The most distinctive residue of this site is a tryptophan on a helix, a broad aromatic surface with leucines, a phenylalanine and valines nearby. Further along lies a cysteine, followed directly by a glutamate. The target is a pentatricopeptide repeat-containing protein from *Cardamine amara* subsp. *amara*, and the sequence shown may be only one domain of it. Such proteins are built from repeated helical pairs and typically bind RNA.

The binder was an antibody Fv, with a heavy chain (HC) and a light chain (LC), each numbered sequentially. Every structure and every outcome described here was computed; no affinity was measured.

Target sequence: MRESGLEPDSATFVSVLSAFAQTGAISLGSWVHQYIVCEGIDLNVKLGTALINLYSRCGDVGKAREVFDKMKETNVAAWTAMISAYGTHGYGKEASITF

Starting design: VH: EVQLVESGGGLVQPGRSLRLSCTTSGFTFSDYFMSWFRQAPGKGLEWVGFIFNIDDGGTAEYAAFVKGRFTISRDDSRSIAYLQMTSLKPEDTAVYYCSRYDRKYRDYGYWGQGTLVTVSS VL: DILMTQTPLSLSVTPGQPASISCKSSQSHPFLRWLSRYYWYLQKPGQSPQLLIYETSKRFSGVPERFSGSGSGTDFTLKIRRVEAEDVGVYYCMQLLGSQSTFGQGTKVEIK

Backbone model:
């Protein structure tokens, strides 16, 4: 039952996006991303990294990079995810330049 | 008083283009996402597309049937949303409505009166 | 790809009698159902759509108490306790998920 003012927290979004990435349910994950944008939910490092991994899994390295570029703060996990996205999809030179 | 007024409809031939305007007043336009809906004669309501406010990137999203042919834009200085339609088909014949999306309350509570687009040879 | 299925598609009601309209969403994933919002609109003859119910059960400003919404999961209902002459028109349910809105086919309500 949904309650007024009750929203999924950031950890819930991370877990769900990770599950969608792992099961190949990329269209469902894209819906969640779109919802996050519509709701104005901030892309913290964990949430941004989860989105990068989602888009990397579906081969949309461009969207993964867009997420990375919009993150206010990044850490090793976010950089590693972006490097892995480039490496997995044959963008090794882009990975070298980014890092 | 919240007002939305659609304009720019009319009779056009297939393959032509038409731009609709949604002129708004009575609210802070820049705070709202905007959507276009349509209703073919004797048919139900159908979502056409949506544009984010500028602070969230100002990008647009479209229903699958119109993607690639229609472009939604906004001019926040004039409080106007636009629907640019190209490559029009007879099945695009409809009354077109605009509505503001209240992000805080998550509703389309205010609609314009609609403008009729007829695509016919 | 979400479908909103309304039943019935047409209703003929004696004034003062109740009316009930059902709407079913094809959204299958529990999390996306949690993120989805559900609405009812009335389009009176010759008019623009007007919002009646938002977020499943909340009446929009100025909507009479005879209108009530309910539902859970994928099944939603609009009830009109006592239909009045001004209630004629086409009723639409709508699902909102993120930027995307999906309407049901509509239910035409007429007075007998």
């Amino acid at each position: 039952m949904r309650e007024s003012g009750l929203e999924p927290d950031s950890a819930t979004f991370v877990s769900v996006l990770s599950a969608f990435a792992q099961t190949g349910a990329i269209s469902l994950g894209s819906w969640v991303h779109q919802y996050i944008v519509c709701e104005g939910i901030d892309l913290n490092v964990k949430l941004g990294t989860a989105l990068i991994n989602l888009y990397s899994r579906c081969g949309d390295v461009g969207k993964a990079r867009e997420v990375f570029d919009k993150m206010k703060e990044t850490n090793v996990a976010a950089w590693t995810a972006m490097i892995s996205a480039y490496g997995t999809h044959g963008y090794g030179k882009e990975a070298s330049i980014t890092f | 008083e919240v007002q939305l007024v659609e304009s720019g409809g009319g009779l056009v031939q297939p393959g032509r283009s038409l731009r609709l305007s949604c002129t708004t007043s009575g609210f802070t336009f820049s705070d709202y996402f905007m959507s276009w809906f349509r209703q073919a004669p004797g048919k139900g309501l159908e979502w056409v597309g949506f544009i984010f406010n500028i602070d969230d990137g100002g990008t647009a999203e479209y229903a699958a049937f119109v993607k690639g042919r229609f472009t939604i834009s906004r001019d926040d200085s004039r409080s106007i949303a636009y629907l640019q339609m190209t490559s029009l088909k007879p099945e695009d014949t409809a009354v077109y409505y605009c509505s503001r999306y209240d992000r805080k309350y998550r509703d389309y509570g205010y609609w314009g009166q609609g403008t009729l687009v007829t695509v016919s040879s | 790809d979400i479908l909103m299925t309304q039943t019935p598609l047409s209703l003929s009601v004696t004034p003062g009698q109740p009316a009930s309209i059902s709407c079913k969403s094809s959204q299958s994933h529990p999390f996306l159902r949690w993120l989805s919002r559900y609405y009812w609109y009335l389009q009176k003859p010759g008019q623009s759509p007007q919002l009646l119910i938002y977020e499943t059960s909340k009446r929009f400003s100025g909507v009479p108490e005879r209108f009530s919404g309910s539902g859970s999961g994928t099944d939603f209902t609009l009830k009109i306790r006592r239909v009045e002459a001004e209630d004629v028109g086409v009723y639409y349910c709508m699902q909102l998920l993120g930027s995307q809105s999906t309407f049901g086919q509509g239910t035409k309500v007429e007075i007998k």

The tryptophan is Trp31 and the cysteine Cys38. In the starting model, LC Leu32, Leu97 and Gln100 lay against target Trp31, while HC Phe33, Phe50 and Phe52 gathered at target Cys38. LC Phe31 sat among target Pro8, Thr12, Phe13, Val16 and Val32. HC Arg106 paired with target Glu7 and Glu39. This design was the first template.

## Candidate 1: LC S99A

The mutation fell in CDR-L3, where LC Ser99 hydrogen-bonded to target Gln34. The candidate was predicted to bind better than the template and replaced it. LC Ala99 still reached Gln34, now through its own backbone, and HC Phe50 also came to rest on Gln34. Possibly the serine hydroxyl was dispensable, since the backbone could hold the same partner.

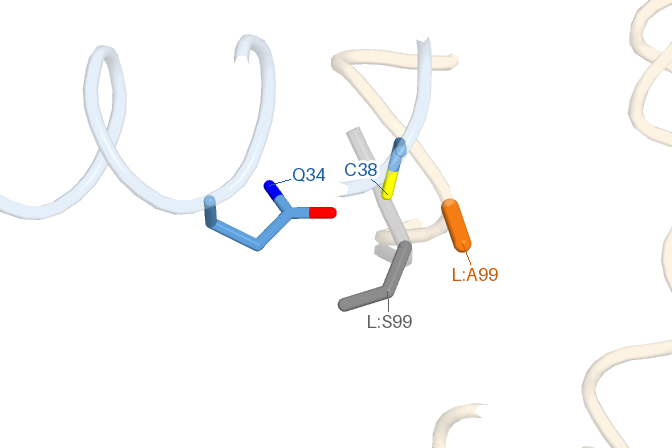
LC S99A near target Gln34 and Cys38, with the old side chain in gray, the new one in orange and the target's residues in blue. In every panel, a dashed line is a polar contact in that particular model; the text counts only contacts that most of the models share.

## Candidate 2: HC F50L + HC R106S

In the template, HC Phe50 (CDR-H2) covered target Gln34 and HC Arg106 (CDR-H3) formed a salt bridge with target Glu39. The pair was expected to reduce affinity, so the template stayed. HC Leu50 had no steady partner and HC Ser106 only brushed Glu39, although LC Arg37 picked up a salt bridge to that glutamate. Loss of the HC arginine's charge may have contributed, but the two mutations were not separated.

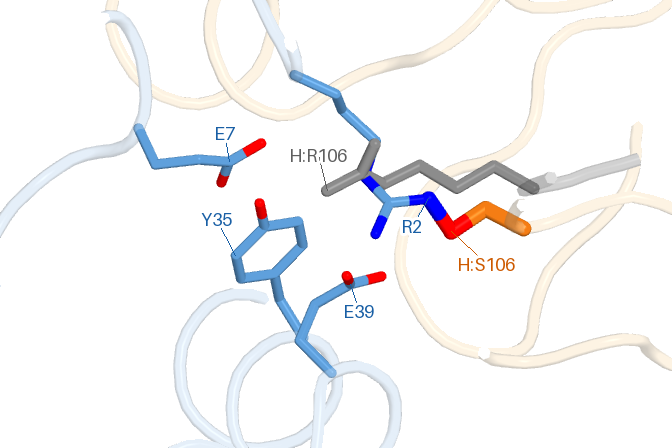
HC R106S, with target Arg2, Glu7, Tyr35 and Glu39.

## Candidate 3: HC D56S + HC Y101W

HC Asp56 (CDR-H2) leaned on target Val37, while HC Tyr101 (CDR-H3) had no steady contact. This candidate ranked about level with the template, which was kept. HC Ser56 merely grazed Val37, whereas HC Trp101 settled on target Cys38. The larger aromatic's new contact may have offset the weakened one.

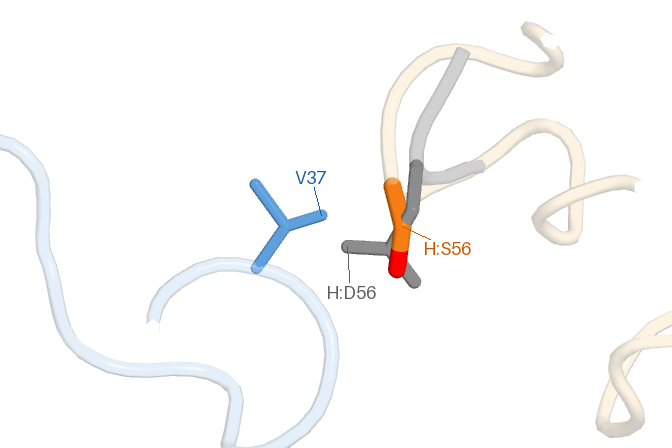
HC D56S beside target Val37.

## Candidate 4: HC F52Y + HC D107N + LC L35I

HC Phe52 (CDR-H2) lay on target Val37 and Cys38, LC Leu35 (CDR-L1) touched target Pro8, Phe13 and Tyr35, and HC Asp107 (CDR-H3) had no steady contact. Together the mutations were expected to enhance affinity, and the candidate became the template. Yet HC Tyr52 kept only Val37, LC Ile35 kept Pro8 and Tyr35 but not Phe13, and HC Asn107 still touched nothing steadily. The contacts do not explain the gain, nor which mutation produced it.

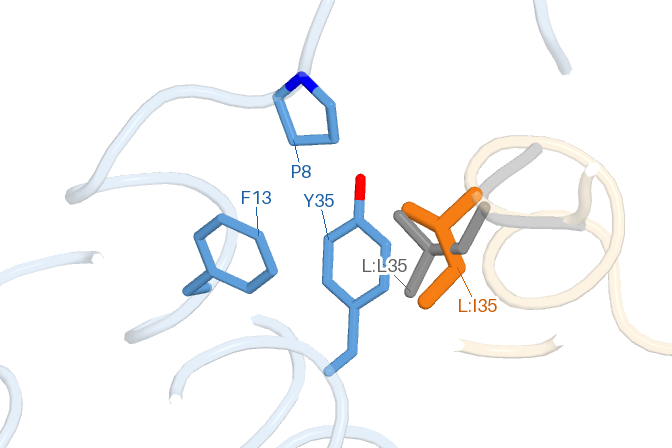
LC L35I, with target Pro8, Phe13 and Tyr35.

## Candidate 5: HC R103Y + HC R106A + LC F31V

Through its side chain, HC Arg103 (CDR-H3) hydrogen-bonded to the backbone of target Val37 and Cys38. HC Arg106 held its salt bridge to target Glu39, and LC Phe31 (CDR-L1) filled the patch formed by target Pro8, Thr12, Phe13, Val16 and Val32. The triple change ranked far lower than the template, which remained. The model gave no trustworthy placement for the new residues. Two positive charges and a large aromatic had gone at once, a plausible cause that cannot be divided among them.

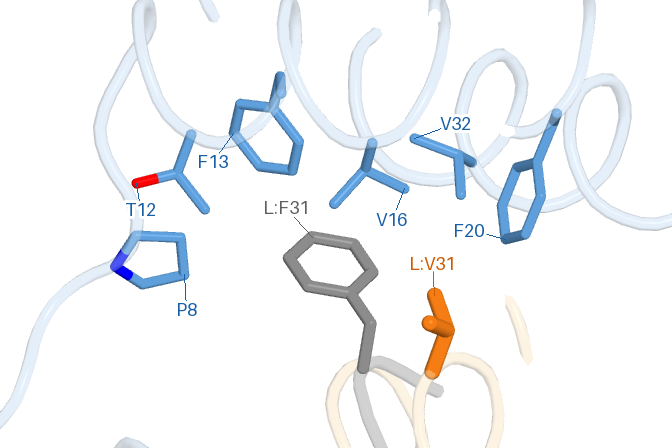
LC F31V, with target Pro8, Thr12, Phe13, Val16, Phe20 and Val32.

## Candidate 6: HC Y52I + LC L32R

HC Tyr52 rested on target Val37, and LC Leu32 (CDR-L1) lightly met target Leu28 and Val32. This candidate was predicted to bind much worse, and the template held. HC Ile52 stayed on Val37, while LC Arg32 made only glancing contact with target Leu28 and Trp31. Elsewhere, the backbone hydrogen bonds from LC Leu97 and Ala99 to target Gln34 disappeared. A charged arginine beside greasy residues may have been costly, though the pair leaves this open.

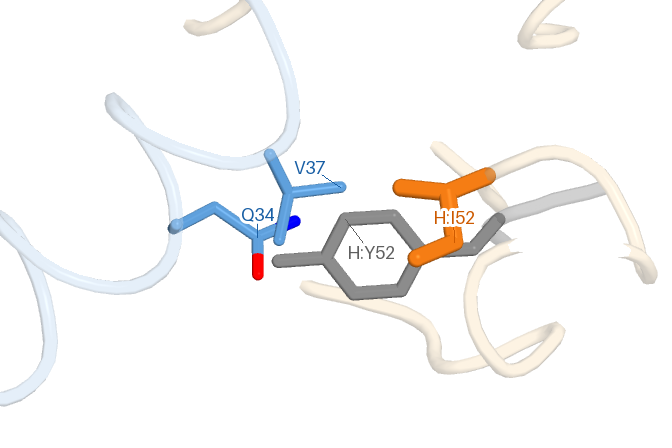
HC Y52I, with target Gln34 and Val37.

## Candidate 7: HC R103Y + LC L97W + LC G98H

HC Arg103 again held the backbone of target Val37 and Cys38. In CDR-L3, LC Leu97 covered target Trp31 and hydrogen-bonded to target Gln34 through its backbone, while LC Gly98 skimmed target Gln34, Tyr35 and Cys38. The combination was expected to reduce affinity severely, leaving the template in place. No reliable position emerged for any of the new side chains. Added bulk in CDR-L3 may have been hard to fit, but the loss of HC Arg103 was equally a candidate cause.

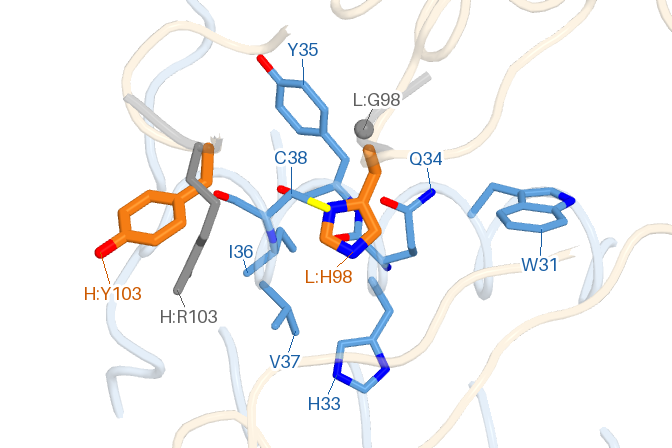
LC G98H and HC R103Y laid onto the earlier design's pose, with target Trp31, His33, Gln34, Tyr35, Ile36, Val37 and Cys38.

## Candidate 8: HC F50H + LC R37I

HC Phe50 lay on target Gln34; LC Arg37 (CDR-L1) made a salt bridge with target Glu7 and a hydrogen bond to target Tyr35. The candidate ranked far below the template, which was retained. HC His50 found no steady contact, and LC Ile37 just grazed target Arg2. Isoleucine cannot carry the charge that paired with Glu7, a likely part of the loss, though HC F50H came with it.

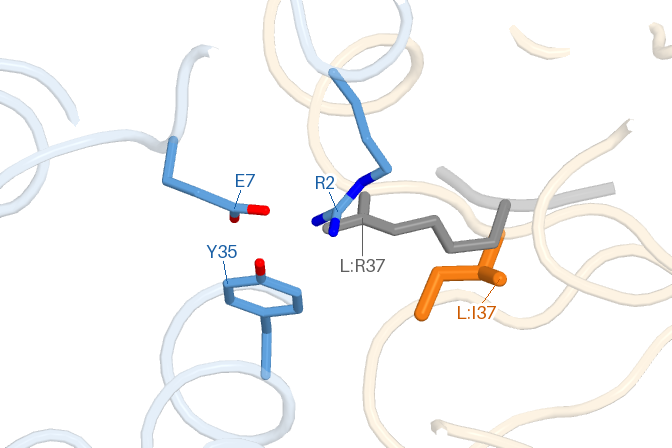
LC R37I, with target Arg2, Glu7 and Tyr35.

## Candidate 9: HC Y108F + LC Q100E

LC Gln100 (CDR-L3) lay against target Trp31, while HC Tyr108 (CDR-H3) had no steady contact. The pair was predicted to bind better and became the new template. LC Glu100 stayed on Trp31 and added a hydrogen bond to it; HC Phe108 remained without a partner. HC Phe50 moved from target Gln34 to Cys38, and HC Glu61 took up Gln34. The extra polar link to Trp31 may have helped, but neither mutation was tested alone.

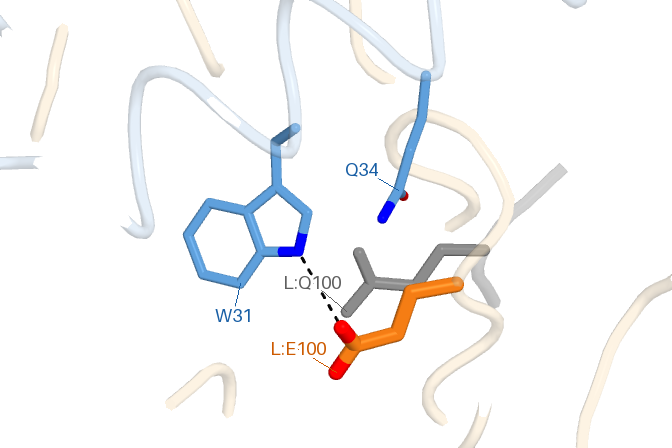
LC Q100E, with target Trp31 and Gln34.

## Candidate 10: LC L32R

Now LC Leu32 rested firmly on target Leu28 and Trp31. Changed alone, it gave a candidate expected to reduce affinity greatly, and the template stood. The arginine had no dependable placement. With no other mutation present, the loss belonged to this one, probably because a positive charge suits this greasy patch poorly.

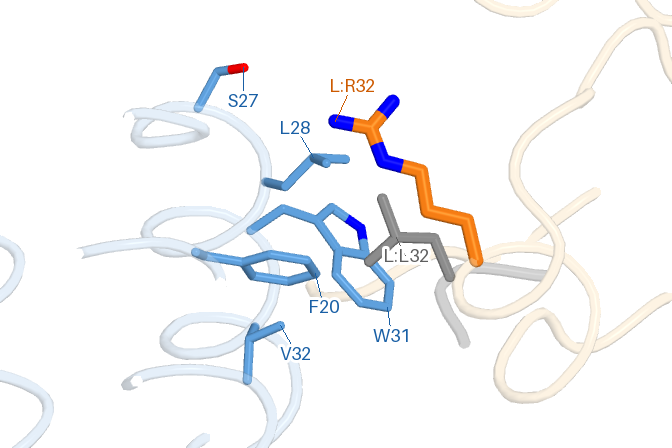
LC L32R, with target Phe20, Ser27, Leu28, Trp31 and Val32.

## Candidate 11: HC F50G + LC Q27M + LC G98W

HC Phe50 covered target Cys38, LC Gln27 (CDR-L1) brushed target Trp31, and LC Gly98 lightly met target Trp31, Gln34, Tyr35 and Cys38. The trio was predicted to bind far worse, so the template was unchanged. None of the replacements could be placed with confidence. Glycine removed an aromatic side chain while tryptophan added a large one; either could have hurt.

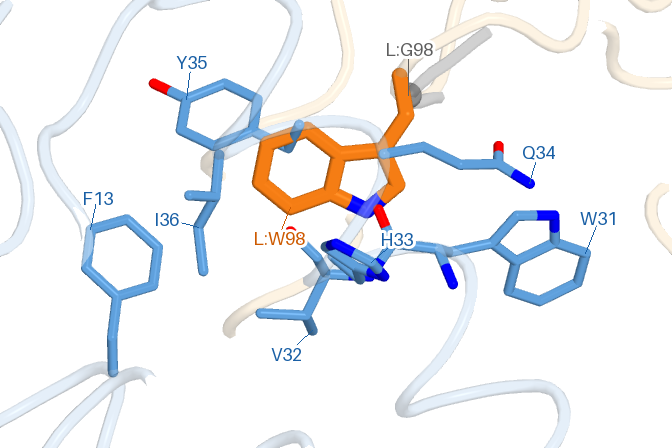
LC G98W laid onto the earlier design's pose, with target Phe13, Trp31, Val32, His33, Gln34, Tyr35 and Ile36.

## Candidate 12: HC Y52L + HC R103P

HC Tyr52 sat on target Val37, and the side chain of HC Arg103 hydrogen-bonded to the backbone of target Val37 and Cys38. This candidate ranked far lower, and the template was kept. HC Leu52 still covered Val37, but HC Pro103 only skimmed the stretch from Val37 to Gly40. HC Glu61 also lost its salt bridge to target Lys63. Proline's side chain cannot form the hydrogen bonds arginine made, which probably contributed.

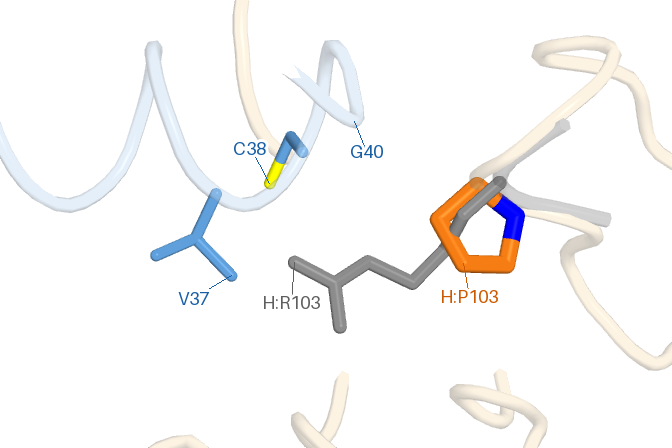
HC R103P, with the old binder laid onto the new pose and target Val37, Cys38 and Gly40 drawn.

## Candidate 13: HC G57Y + LC F31H + LC I35K

HC Gly57 (CDR-H2) grazed target Lys70. LC Phe31 occupied its patch from target Pro8 to Val32, and LC Ile35 touched target Pro8, Val32 and Tyr35. Together the mutations were expected to reduce affinity sharply, and the template survived. The new side chains had no credible placement. More polar groups in a largely greasy area may have been unfavorable, but the three effects remain entangled.

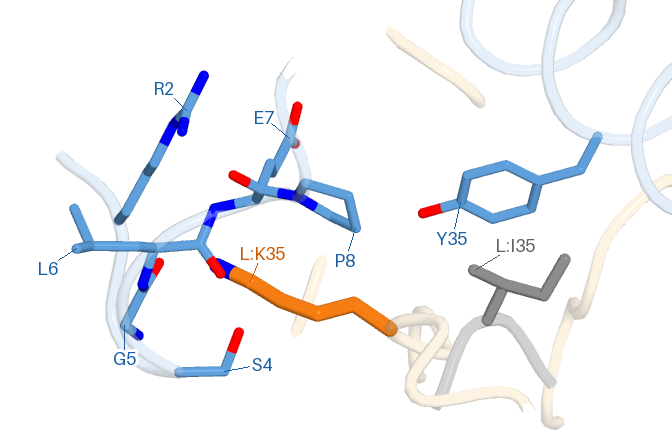
LC I35K, with target Arg2, Ser4, Gly5, Leu6, Glu7, Pro8 and Tyr35.

## Candidate 14: LC L32Y

LC Leu32 still lay on target Leu28 and Trp31 when it was changed, again alone. The candidate was predicted to bind worse than the template, which stayed. LC Tyr32 actually touched more, adding target Phe20 and a side-chain hydrogen bond to the backbone of Leu28. However, LC His29 left Phe20 and LC Ile35 left target Val32. The larger ring may have displaced these neighbors.

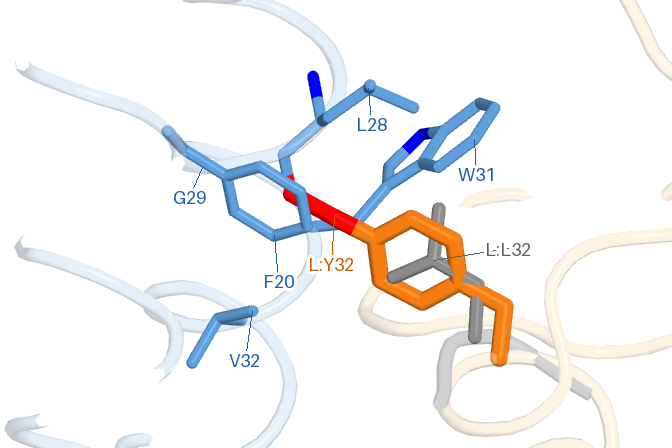
LC L32Y, with target Phe20, Leu28, Gly29, Trp31 and Val32.

## Candidate 15: HC Y52W + LC F31Y + LC L97V

HC Tyr52 covered target Val37, LC Phe31 filled its greasy patch, and LC Leu97 lay on target Trp31. The trio ranked lower than the template, which was not replaced. HC Trp52 spread over target Gln34, Val37 and Cys38, and LC Val97 kept Trp31, but LC Tyr31 held only target Val16 and Phe20. The added hydroxyl may have suited the patch less well than plain phenylalanine, though the mutations were not separated.

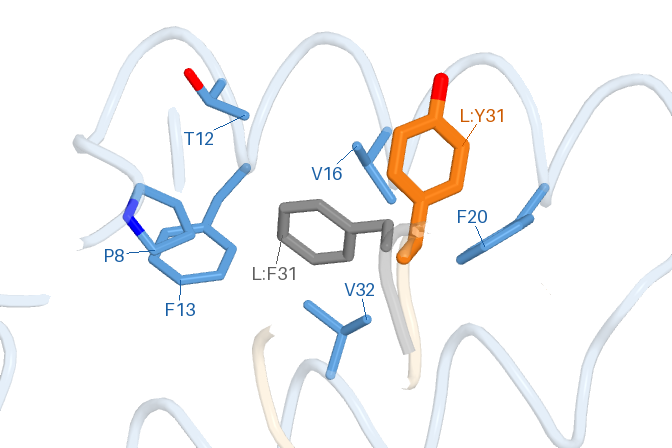
LC F31Y, with target Pro8, Thr12, Phe13, Val16, Phe20 and Val32.

## The final design

The best design overall was candidate 9, predicted to bind far better than the starting design. It carried HC F52Y + HC D107N + HC Y108F + LC L35I + LC S99A + LC Q100E.

Final design: VH: EVQLVESGGGLVQPGRSLRLSCTTSGFTFSDYFMSWFRQAPGKGLEWVGFIYNIDDGGTAEYAAFVKGRFTISRDDSRSIAYLQMTSLKPEDTAVYYCSRYDRKYRNFGYWGQGTLVTVSS VL: DILMTQTPLSLSVTPGQPASISCKSSQSHPFLRWISRYYWYLQKPGQSPQLLIYETSKRFSGVPERFSGSGSGTDFTLKIRRVEAEDVGVYYCMQLLGAESTFGQGTKVEIK

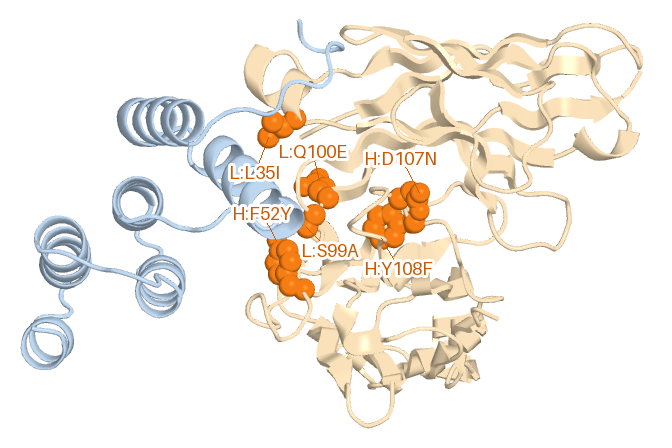
The whole final complex, with the target in pale blue, the binder in pale orange and the side chains that differ from the start as orange spheres.

## What this target wants from a binder

The predictions favored a greasy light-chain core. The clearest evidence was at LC 32, where leucine on target Leu28 and Trp31 outranked both arginine and tyrosine in single changes. Phenylalanine at LC 31 suited the patch around target Phe13, Val16 and Val32; valine, histidine and tyrosine all appeared in weaker candidates, but always with other mutations.

Around this core, charge and polarity mattered. Arginines at HC 106 and LC 37 answered the target's acidic residues, and HC Arg103 held the backbone of target Val37 and Cys38. Every candidate that replaced one of them ranked lower, though never as a single change. HC Glu61 suited target Lys63 and Gln34. LC Glu100 beside Trp31 arrived in a favorable pair, while LC Ala99 was favored on its own.

An aromatic at HC 50 looked worth keeping, since leucine, histidine and glycine all came in losing combinations. At HC 52, tyrosine arrived with a gain, whereas isoleucine, leucine and tryptophan did not, even though all still touched Val37. The predictions advised against charge at LC 32 and, more tentatively, against bulk at LC 98, lysine at LC 35 and the loss of any of the arginines.